Client: The target is a response regulator from Comamonadaceae: MKLSDLSILVVDDDVFTQDLLTEMLGSLGITRVQCANNGHSALALLAKQPQPPHAIICDVFMPDMDGIELINALAAQRYPGGLVLLSGVDMQMLSLAKDIAQASEVTVLGAFVKPVATPVLAVALENML

The starting minibinder is: SIRRALRRLLREAERGARTQRFDLRRIARPLEDVLRQAGGRQARRLLRIVREVDRVIRERGRFRRDRRELLRLLIALIRIALR

Predicted starting complex, target first:
């Protein structure tokens, strides 16, 4: 399996961020990209599909169902893919979210303060291969 | 029982999230106590995280934005402990 074979779900309430991440993934050859505005929409997309995405790129702190709540739901469903955590805030809160995801046995591919560089994202996603 | 204490804390924390009326320390400190009593590998792992959350509460818990997110972290920790 190559990086370009991955299917990715992007979860972020900011459409600009969704578009930027989609473009970055496209530059890596990843074209199977879906976007959701919050955790509820993300879970709805997951429920519609027989194959879960290989990875989820999620903003931790969103106004509605946020990334922490999504992590809990993914753990409850035993989501088999990997999680990339993004935050527009500082590393301290991001680090706590990462620890919680790991403690819930969701695979964490990386945790980054936005903006994330394309090579950094690529390295994180390569752990799914 | 430990599970009963965790369910009570979860209900309190979830009520706080709905009403936006909560005291982070009144959730974090009993959670720490319950995890210390529970013992075992998972409880020790969660205990380390709760202690870190408690430190952040002391530093930043007076700020309204941070208070909300810290509560969500505590809710997540309680739910993991209940599995």
């Amino acid at each position: 399996m190559k990086l370009s074979d991955l299917s990715i779900l992007v979860v972020d309430d900011d459409v600009f961020t969704q578009d930027l991440l989609t473009e970055m993934l496209g530059s890596l050859g990843i074209t199977r990209v879906q976007c959701a505005n919050n955790g509820h929409s993300a879970l709805a997309l997951l429920a519609k599909q027989p194959q879960p995405p290989h990875a989820i790129i999620c903003d931790v702190f969103m106004p509605d169902m946020d990334g922490i709540e999504l992590i809990n739901a993914l753990a409850a469903q035993r989501y088999p893919g990997g999680l990339v955590l993004l935050s527009g805030v500082d590393m301290q809160m991001l680090s706590l979210a990462k620890d919680i995801a790991q403690a819930s046995e969701v695979t964490v591919l990386g945790a980054f303060v936005k903006p994330v560089a394309t090579p950094v994202l690529a390295v994180a996603l390569e752990n799914m291969l | 029982s430990i599970r009963r204490a965790l369910r009570r804390l979860l209900r309190e924390a979830e009520r706080g999230a709905r009403t936006q009326r909560f005291d982070l320390r009144r959730i974090a400190r009993p959670l720490e106590d319950v995890l210390r009593q529970a013992g075992g590998r998972q409880a020790r792992r969660l205990l380390r995280i709760v202690r870190e959350v408690d430190r952040v509460i002391r530093e930043r818990g007076r700020f309204r934005r941070d208070r909300r997110e810290l509560l969500r972290l505590l809710i997540a920790l309680i739910r993991i402990a209940l599995r």

Consultant: Every structure and binding effect here is a computer prediction, not a measurement.

Client: What happens with the binder mutations Leu46→Met, Asp66→Trp and Arg72→Asn?

Consultant: They are predicted to be very harmful. Leu46 in helix 3 and Asp66 in helix 4 only graze the target, whereas Arg72 forms a salt bridge with target Asp66. Neutral asparagine cannot replace that charge, but this candidate has no reliable modelled placement, so the cause is uncertain.

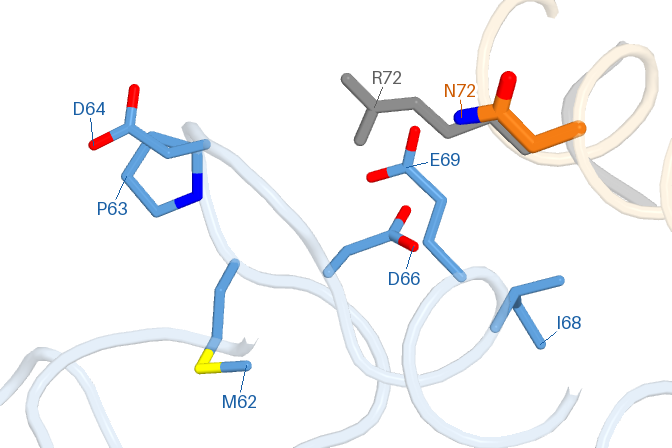
Arg72→Asn overlaid on the earlier pose near target Asp64, Asp66 and Glu69, with the old side chain gray, the new orange and target residues blue. Dashes in these pictures mark polar contacts in a single prediction; only those that persist from model to model count as bonds in the text.

Client: What about Arg60→Trp, Glu69→Trp and Arg79→Gln?

Consultant: This candidate is expected to be a much weaker binder. Trp69 spreads over target Phe61, Ile68 and Met93, and position 79 stays peripheral. In helix 3, however, Trp60 gives up arginine's salt bridge to target Asp90 and hydrogen bond to target Gln92. Those losses may outweigh the added packing.

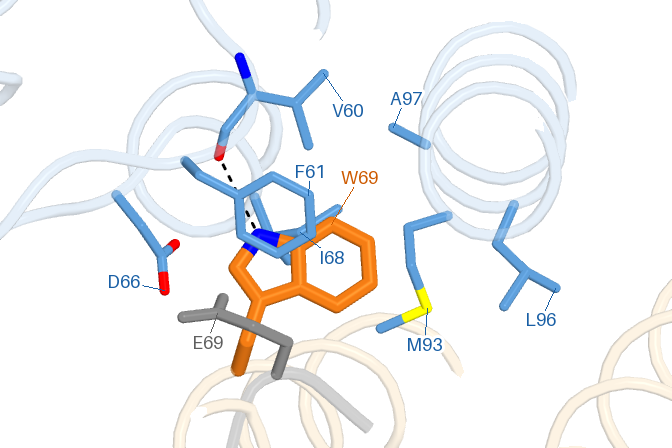
Glu69→Trp with target Phe61, Ile68 and Met93.

Client: And Arg60→His, Ala76→Lys and Arg79→Ser?

Consultant: The set is predicted to be strongly deleterious, with no dependable complex. Histidine is shorter than arginine and mostly uncharged, a poorer partner for target Asp90. Lys76 might also crowd target Ile68 and Ile100, which alanine just brushes. Neither explanation is isolated.

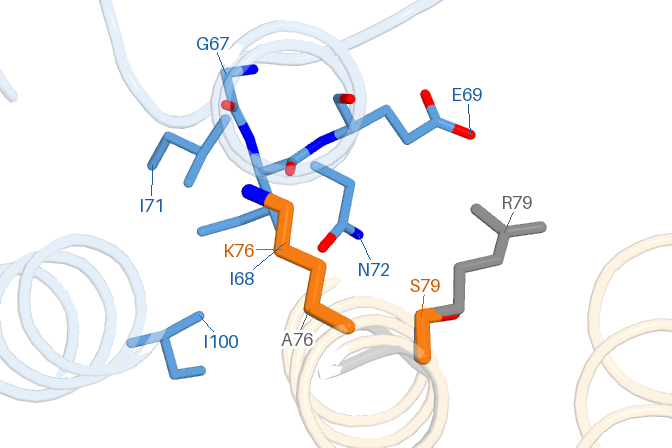
Ala76→Lys and Arg79→Ser overlaid on the earlier pose near target Ile68, Asn72 and Ile100.

Client: How do Glu52→Met and Asp66→Asn fare?

Consultant: They are predicted to weaken binding greatly. In the working design, Glu52 rests against target Leu96, and binder Asp66 hardly reaches target Met93. Both mutations remove a negative charge, but these modest contacts don't explain why the candidate cannot be placed with confidence.

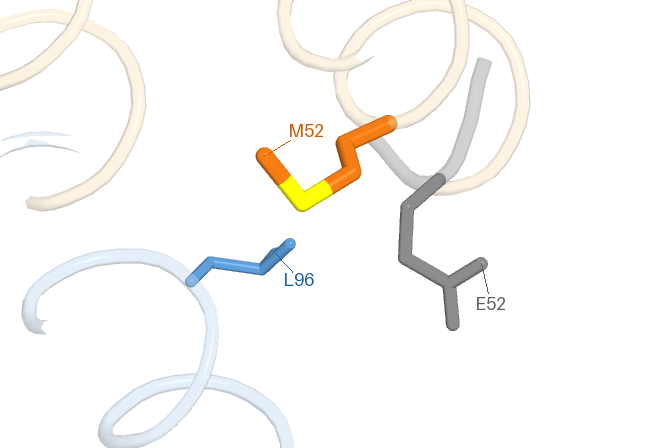
Glu52→Met overlaid on the earlier pose beside target Leu96.

Client: What do Glu59→Gln, Leu73→Ile and Leu77→Glu do?

Consultant: They are predicted to be very harmful, leaving the binding geometry uncertain. Binder Glu59 normally hydrogen-bonds to target Gln92, Leu73 nestles among hydrophobic residues, and Leu77 covers target Ile100. Burying glutamate there is plausibly costly, although the other mutations may contribute.

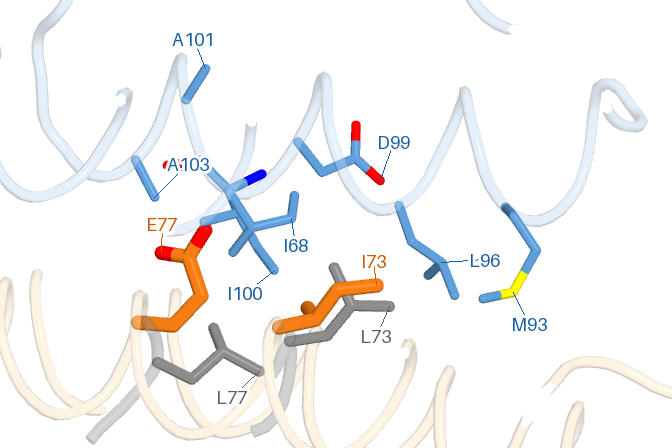
Leu73→Ile and Leu77→Glu overlaid on the earlier pose near target Ile68, Leu96 and Ile100.

Client: How about Ala76→Val with Leu77→Ala?

Consultant: The pair is predicted to weaken binding sharply. Val76 gains packing against target Asn72 and Ile100, but Ala77 scarcely reaches that isoleucine. Helix 3 also loses hydrogen bonds to the target backbone at Gln102 and Ala103. Moving bulk from 77 to 76 may disturb how both helices sit.

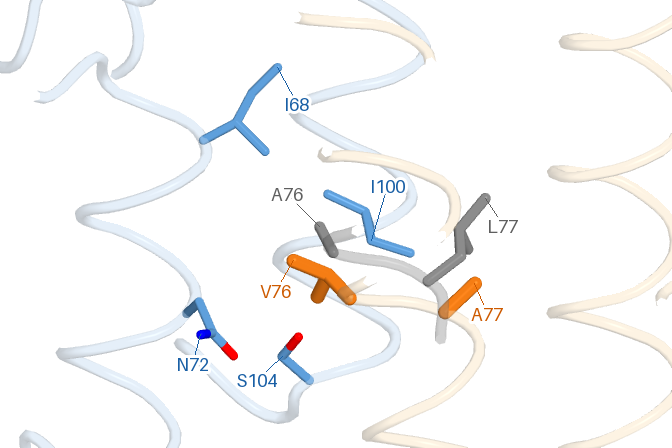
Ala76→Val and Leu77→Ala with target Asn72 and Ile100.

Client: And Leu73→Met with Ala76→Asp?

Consultant: These are predicted to be neutral. Flexible Met73 keeps leucine's hydrophobic partners and adds target Phe61 and Ala97, while Asp76 lies against target Ile68, Asn72 and Ile100. Binder Gln42 loses its hydrogen bond, so gains and losses may cancel. The starting sequence remains the working design.

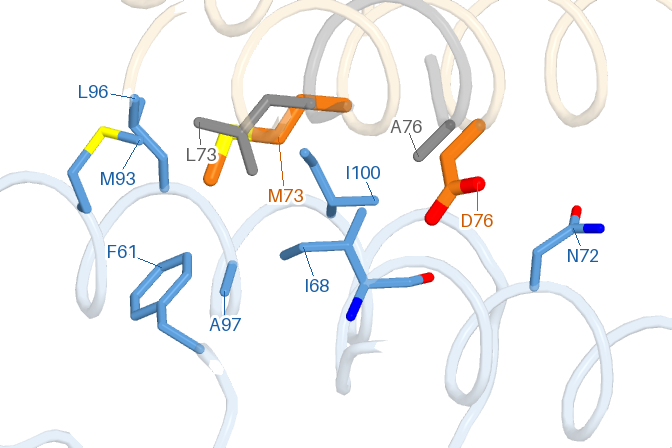
Leu73→Met and Ala76→Asp with target Phe61, Ile68, Ala97 and Ile100.

Client: What comes of Gln42→Leu, Glu59→Tyr and Glu69→Gly?

Consultant: The candidate is expected to be a far weaker binder. Leu42 and Tyr59 lose the hydrogen bonds to target Ala103 and Gln92, at opposite ends of helix 3. Gly69 has no side chain to lay against target Phe61, and binder Arg72 loses its salt bridge. New polar contacts with target Asp64 apparently don't compensate.

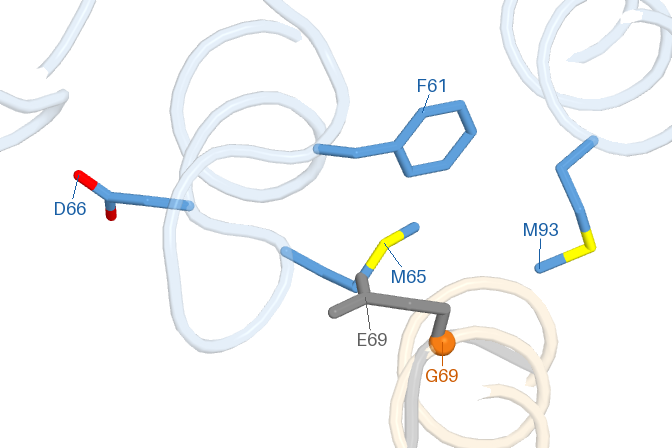
Glu69→Gly with target Phe61, Met65 and Met93.

Client: What about Glu69→Arg and Ile80→Thr?

Consultant: Together they are predicted to strengthen binding. Arg69 still leans on target Phe61, but replaces a negative charge close to target Asp66, which probably relieves repulsion. Smaller, more polar Thr80 keeps the packing against target Ala103 and Ser104. Their separate contributions are unknown, and both enter the working design.

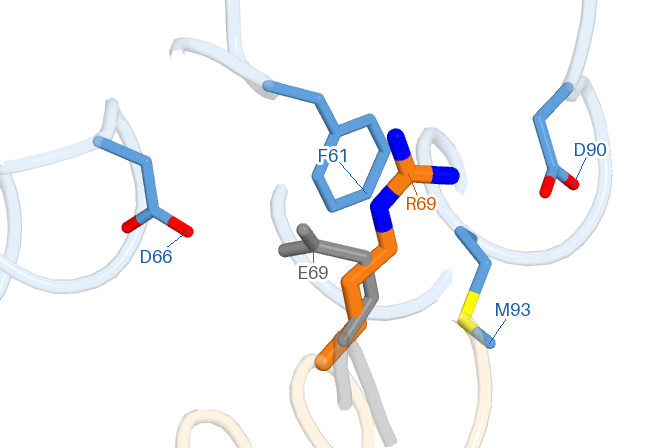
Glu69→Arg with target Phe61, Asp66 and Asp90.

Client: How do Ala76→Gly, Leu77→Ile and Arg83→Gln compare with that?

Consultant: They are predicted to be beneficial. Position 76 trades packing against target Ile100 for a hydrogen bond from its backbone to target Asn72, while Ile77 keeps the isoleucine covered. At the binder's tail, Gln83 swaps contact with target Ala75 for a hydrogen bond to the backbone of target Asn72. Binder Arg79 also gains a salt bridge to target Glu69. Helix 4 may be settling more snugly, and all three mutations are carried forward.

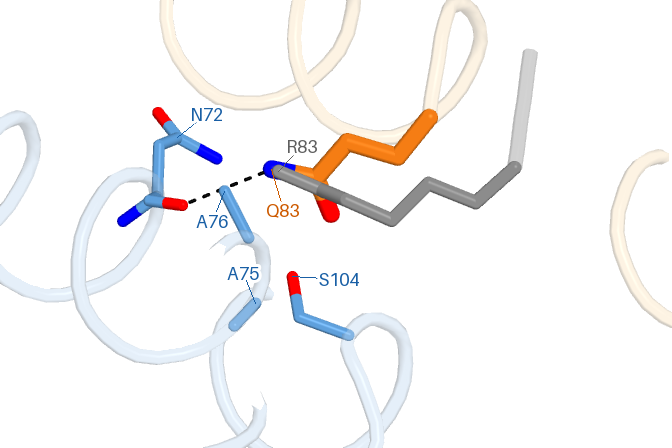
Arg83→Gln with target Asn72 and Ala75.

Client: And Arg45→Gln, Gly76→Ala and Arg79→Pro?

Consultant: That combination is predicted to be highly deleterious, and no trustworthy complex emerges. In the working design, Arg45 hydrogen-bonds to the backbone of target Gln102, and Arg79 pairs with target Glu69. Proline removes the latter charge and tends to break helices, making it a plausible but unproven culprit.

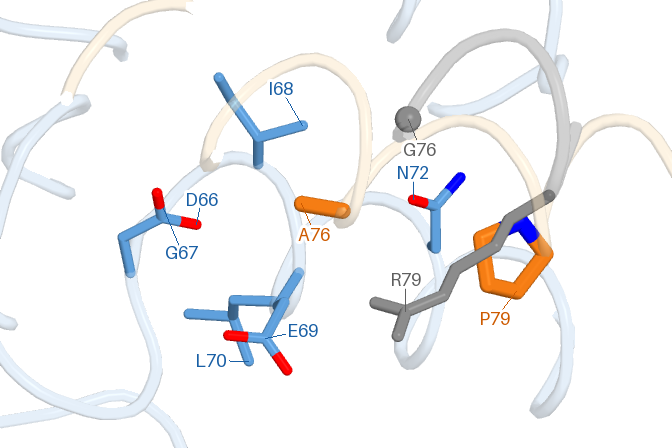
Gly76→Ala and Arg79→Pro overlaid on the earlier pose near target Glu69 and Asn72.

Client: What about Gln42→Lys, Arg72→Lys and Gly76→Ala?

Consultant: They are predicted to be harmless, though they aren't kept. Lys42 loses the hydrogen bond to target Ala103. Lys72 pairs with target Asp66 and Glu69, while binder Arg79 loses its salt bridge. Ala76 retains the backbone bond to target Asn72, so that bond doesn't require glycine.

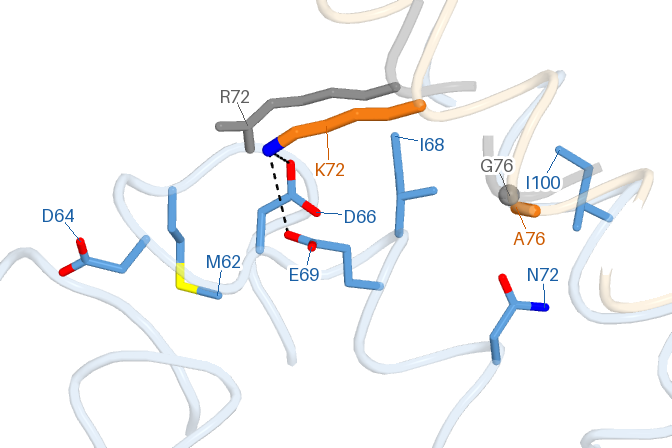
Arg72→Lys and Gly76→Ala with target Asp66, Glu69 and Asn72.

Client: What happens with Arg60→Tyr and Leu70→Trp?

Consultant: They are predicted to weaken binding substantially. Trp70 extends leucine's contact with target Met93 to Leu96, but Tyr60 holds neither target Asp90 nor Gln92, and binder Glu59 loses its hydrogen bond too. Again, extra aromatic packing seems a poor exchange for this polar network.

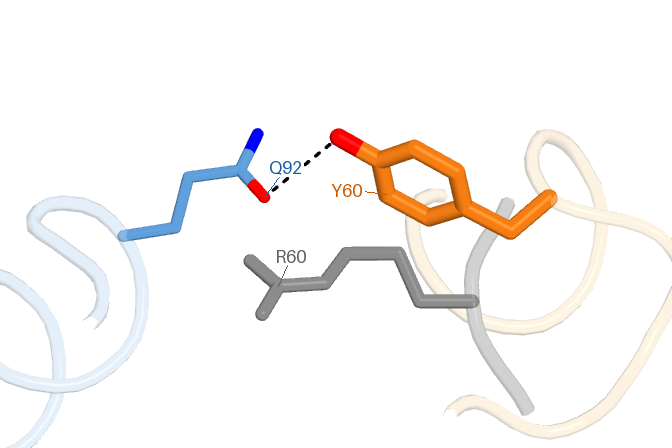
Arg60→Tyr near target Gln92, with the old binder overlaid on the new pose.

Client: And Glu52→Arg, Arg69→Lys and Arg72→Lys?

Consultant: The net effect is predicted to be neutral. Arg52 and Lys69 add salt bridges to target Asp99 and Asp90, respectively. Lys72 keeps the bridge to target Asp66 but drops a hydrogen bond to target Met62, and binder Arg79 loses its bridge. Additional ion pairs may gain little because they compete with water. The working design is unchanged.

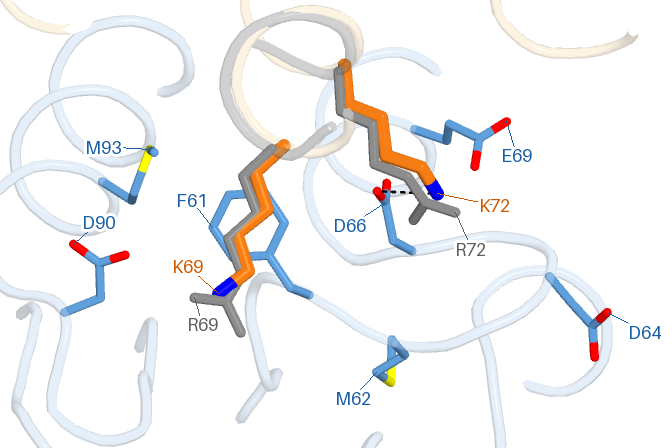
Arg69→Lys and Arg72→Lys with target Phe61, Asp66 and Asp90.

Client: How do Arg60→Gln and Asp66→Ser fare?

Consultant: They are predicted to be very harmful. Gln60 hydrogen-bonds to target Asp90 and Gln92 but cannot form arginine's salt bridge, and Ser66 largely withdraws from target Met93. This suggests that charge matters at 60, although the lost packing could also count.

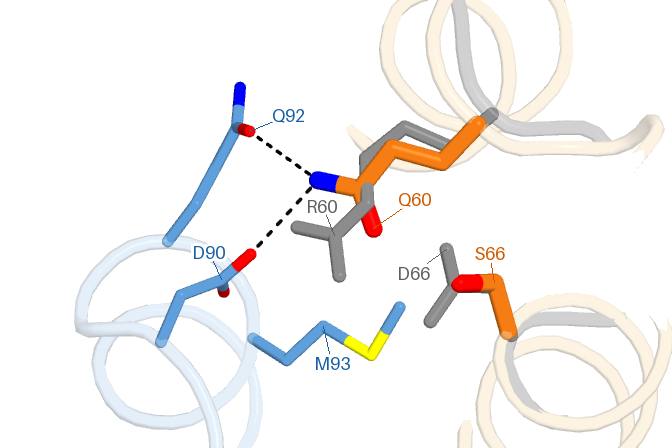
Arg60→Gln and Asp66→Ser with target Asp90, Gln92 and Met93.

Client: What about Glu59→Asp and Arg60→Phe?

Consultant: This candidate is expected to be a weaker binder. Both positions let go of target Gln92, presumably because aspartate is too short and phenylalanine lacks polar groups. Binder Arg62 takes over the salt bridge to target Asp90, which may soften the loss.

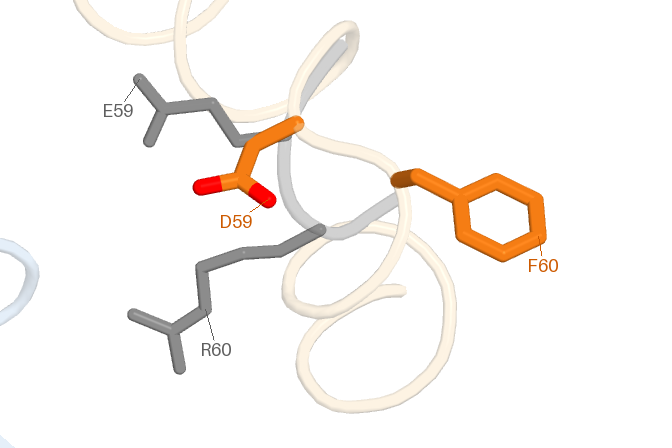
Glu59→Asp and Arg60→Phe, with the old binder overlaid on the new pose.

Client: Which design comes out best overall?

Consultant: The working design carrying Glu69→Arg, Ala76→Gly, Leu77→Ile, Ile80→Thr and Arg83→Gln, which is expected to be a much stronger binder than the start: SIRRALRRLLREAERGARTQRFDLRRIARPLEDVLRQAGGRQARRLLRIVREVDRVIRERGRFRRDRRRLLRLLIGIIRTALQ

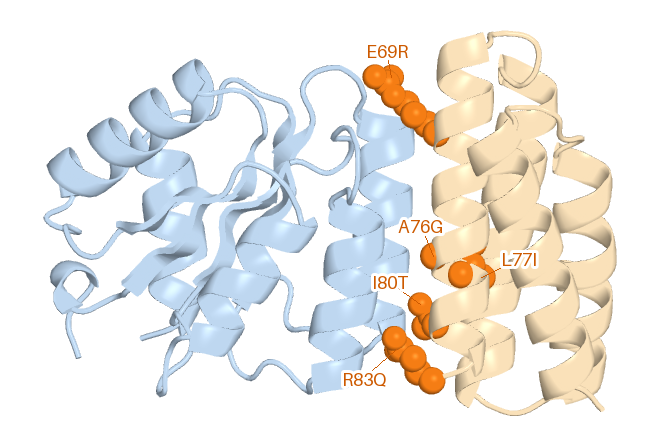
The final complex, with the target pale blue, the binder pale orange and side chains that differ from the start as orange spheres.

Client: So what does this target want from a binder?

Consultant: The predictions favor a hydrophobic center with polar, often positive, edges. Binder Ile49, Val53, Leu70, Leu73 and Ile77 cover the target patch around Met93, Leu96 and Ile100. Methionine appears acceptable at 73, and leucine or isoleucine suits 77.

Around that center, they favor Glu59 and Arg60 facing target Gln92 and Asp90, arginine or lysine at 69 and 72 near target Phe61 and Asp66, and Arg79 facing target Glu69. Glycine or alanine at 76, along with Thr80 and Gln83, supplies hydrogen bonds to target Asn72, while binder Gln42 and Arg45 hold the target backbone.

They disfavor replacing Arg60, especially with an aromatic residue, as well as a negative charge at binder position 69, alanine or glutamate at 77, and proline within helix 4. Since every candidate combines mutations, these single-position preferences remain inferences.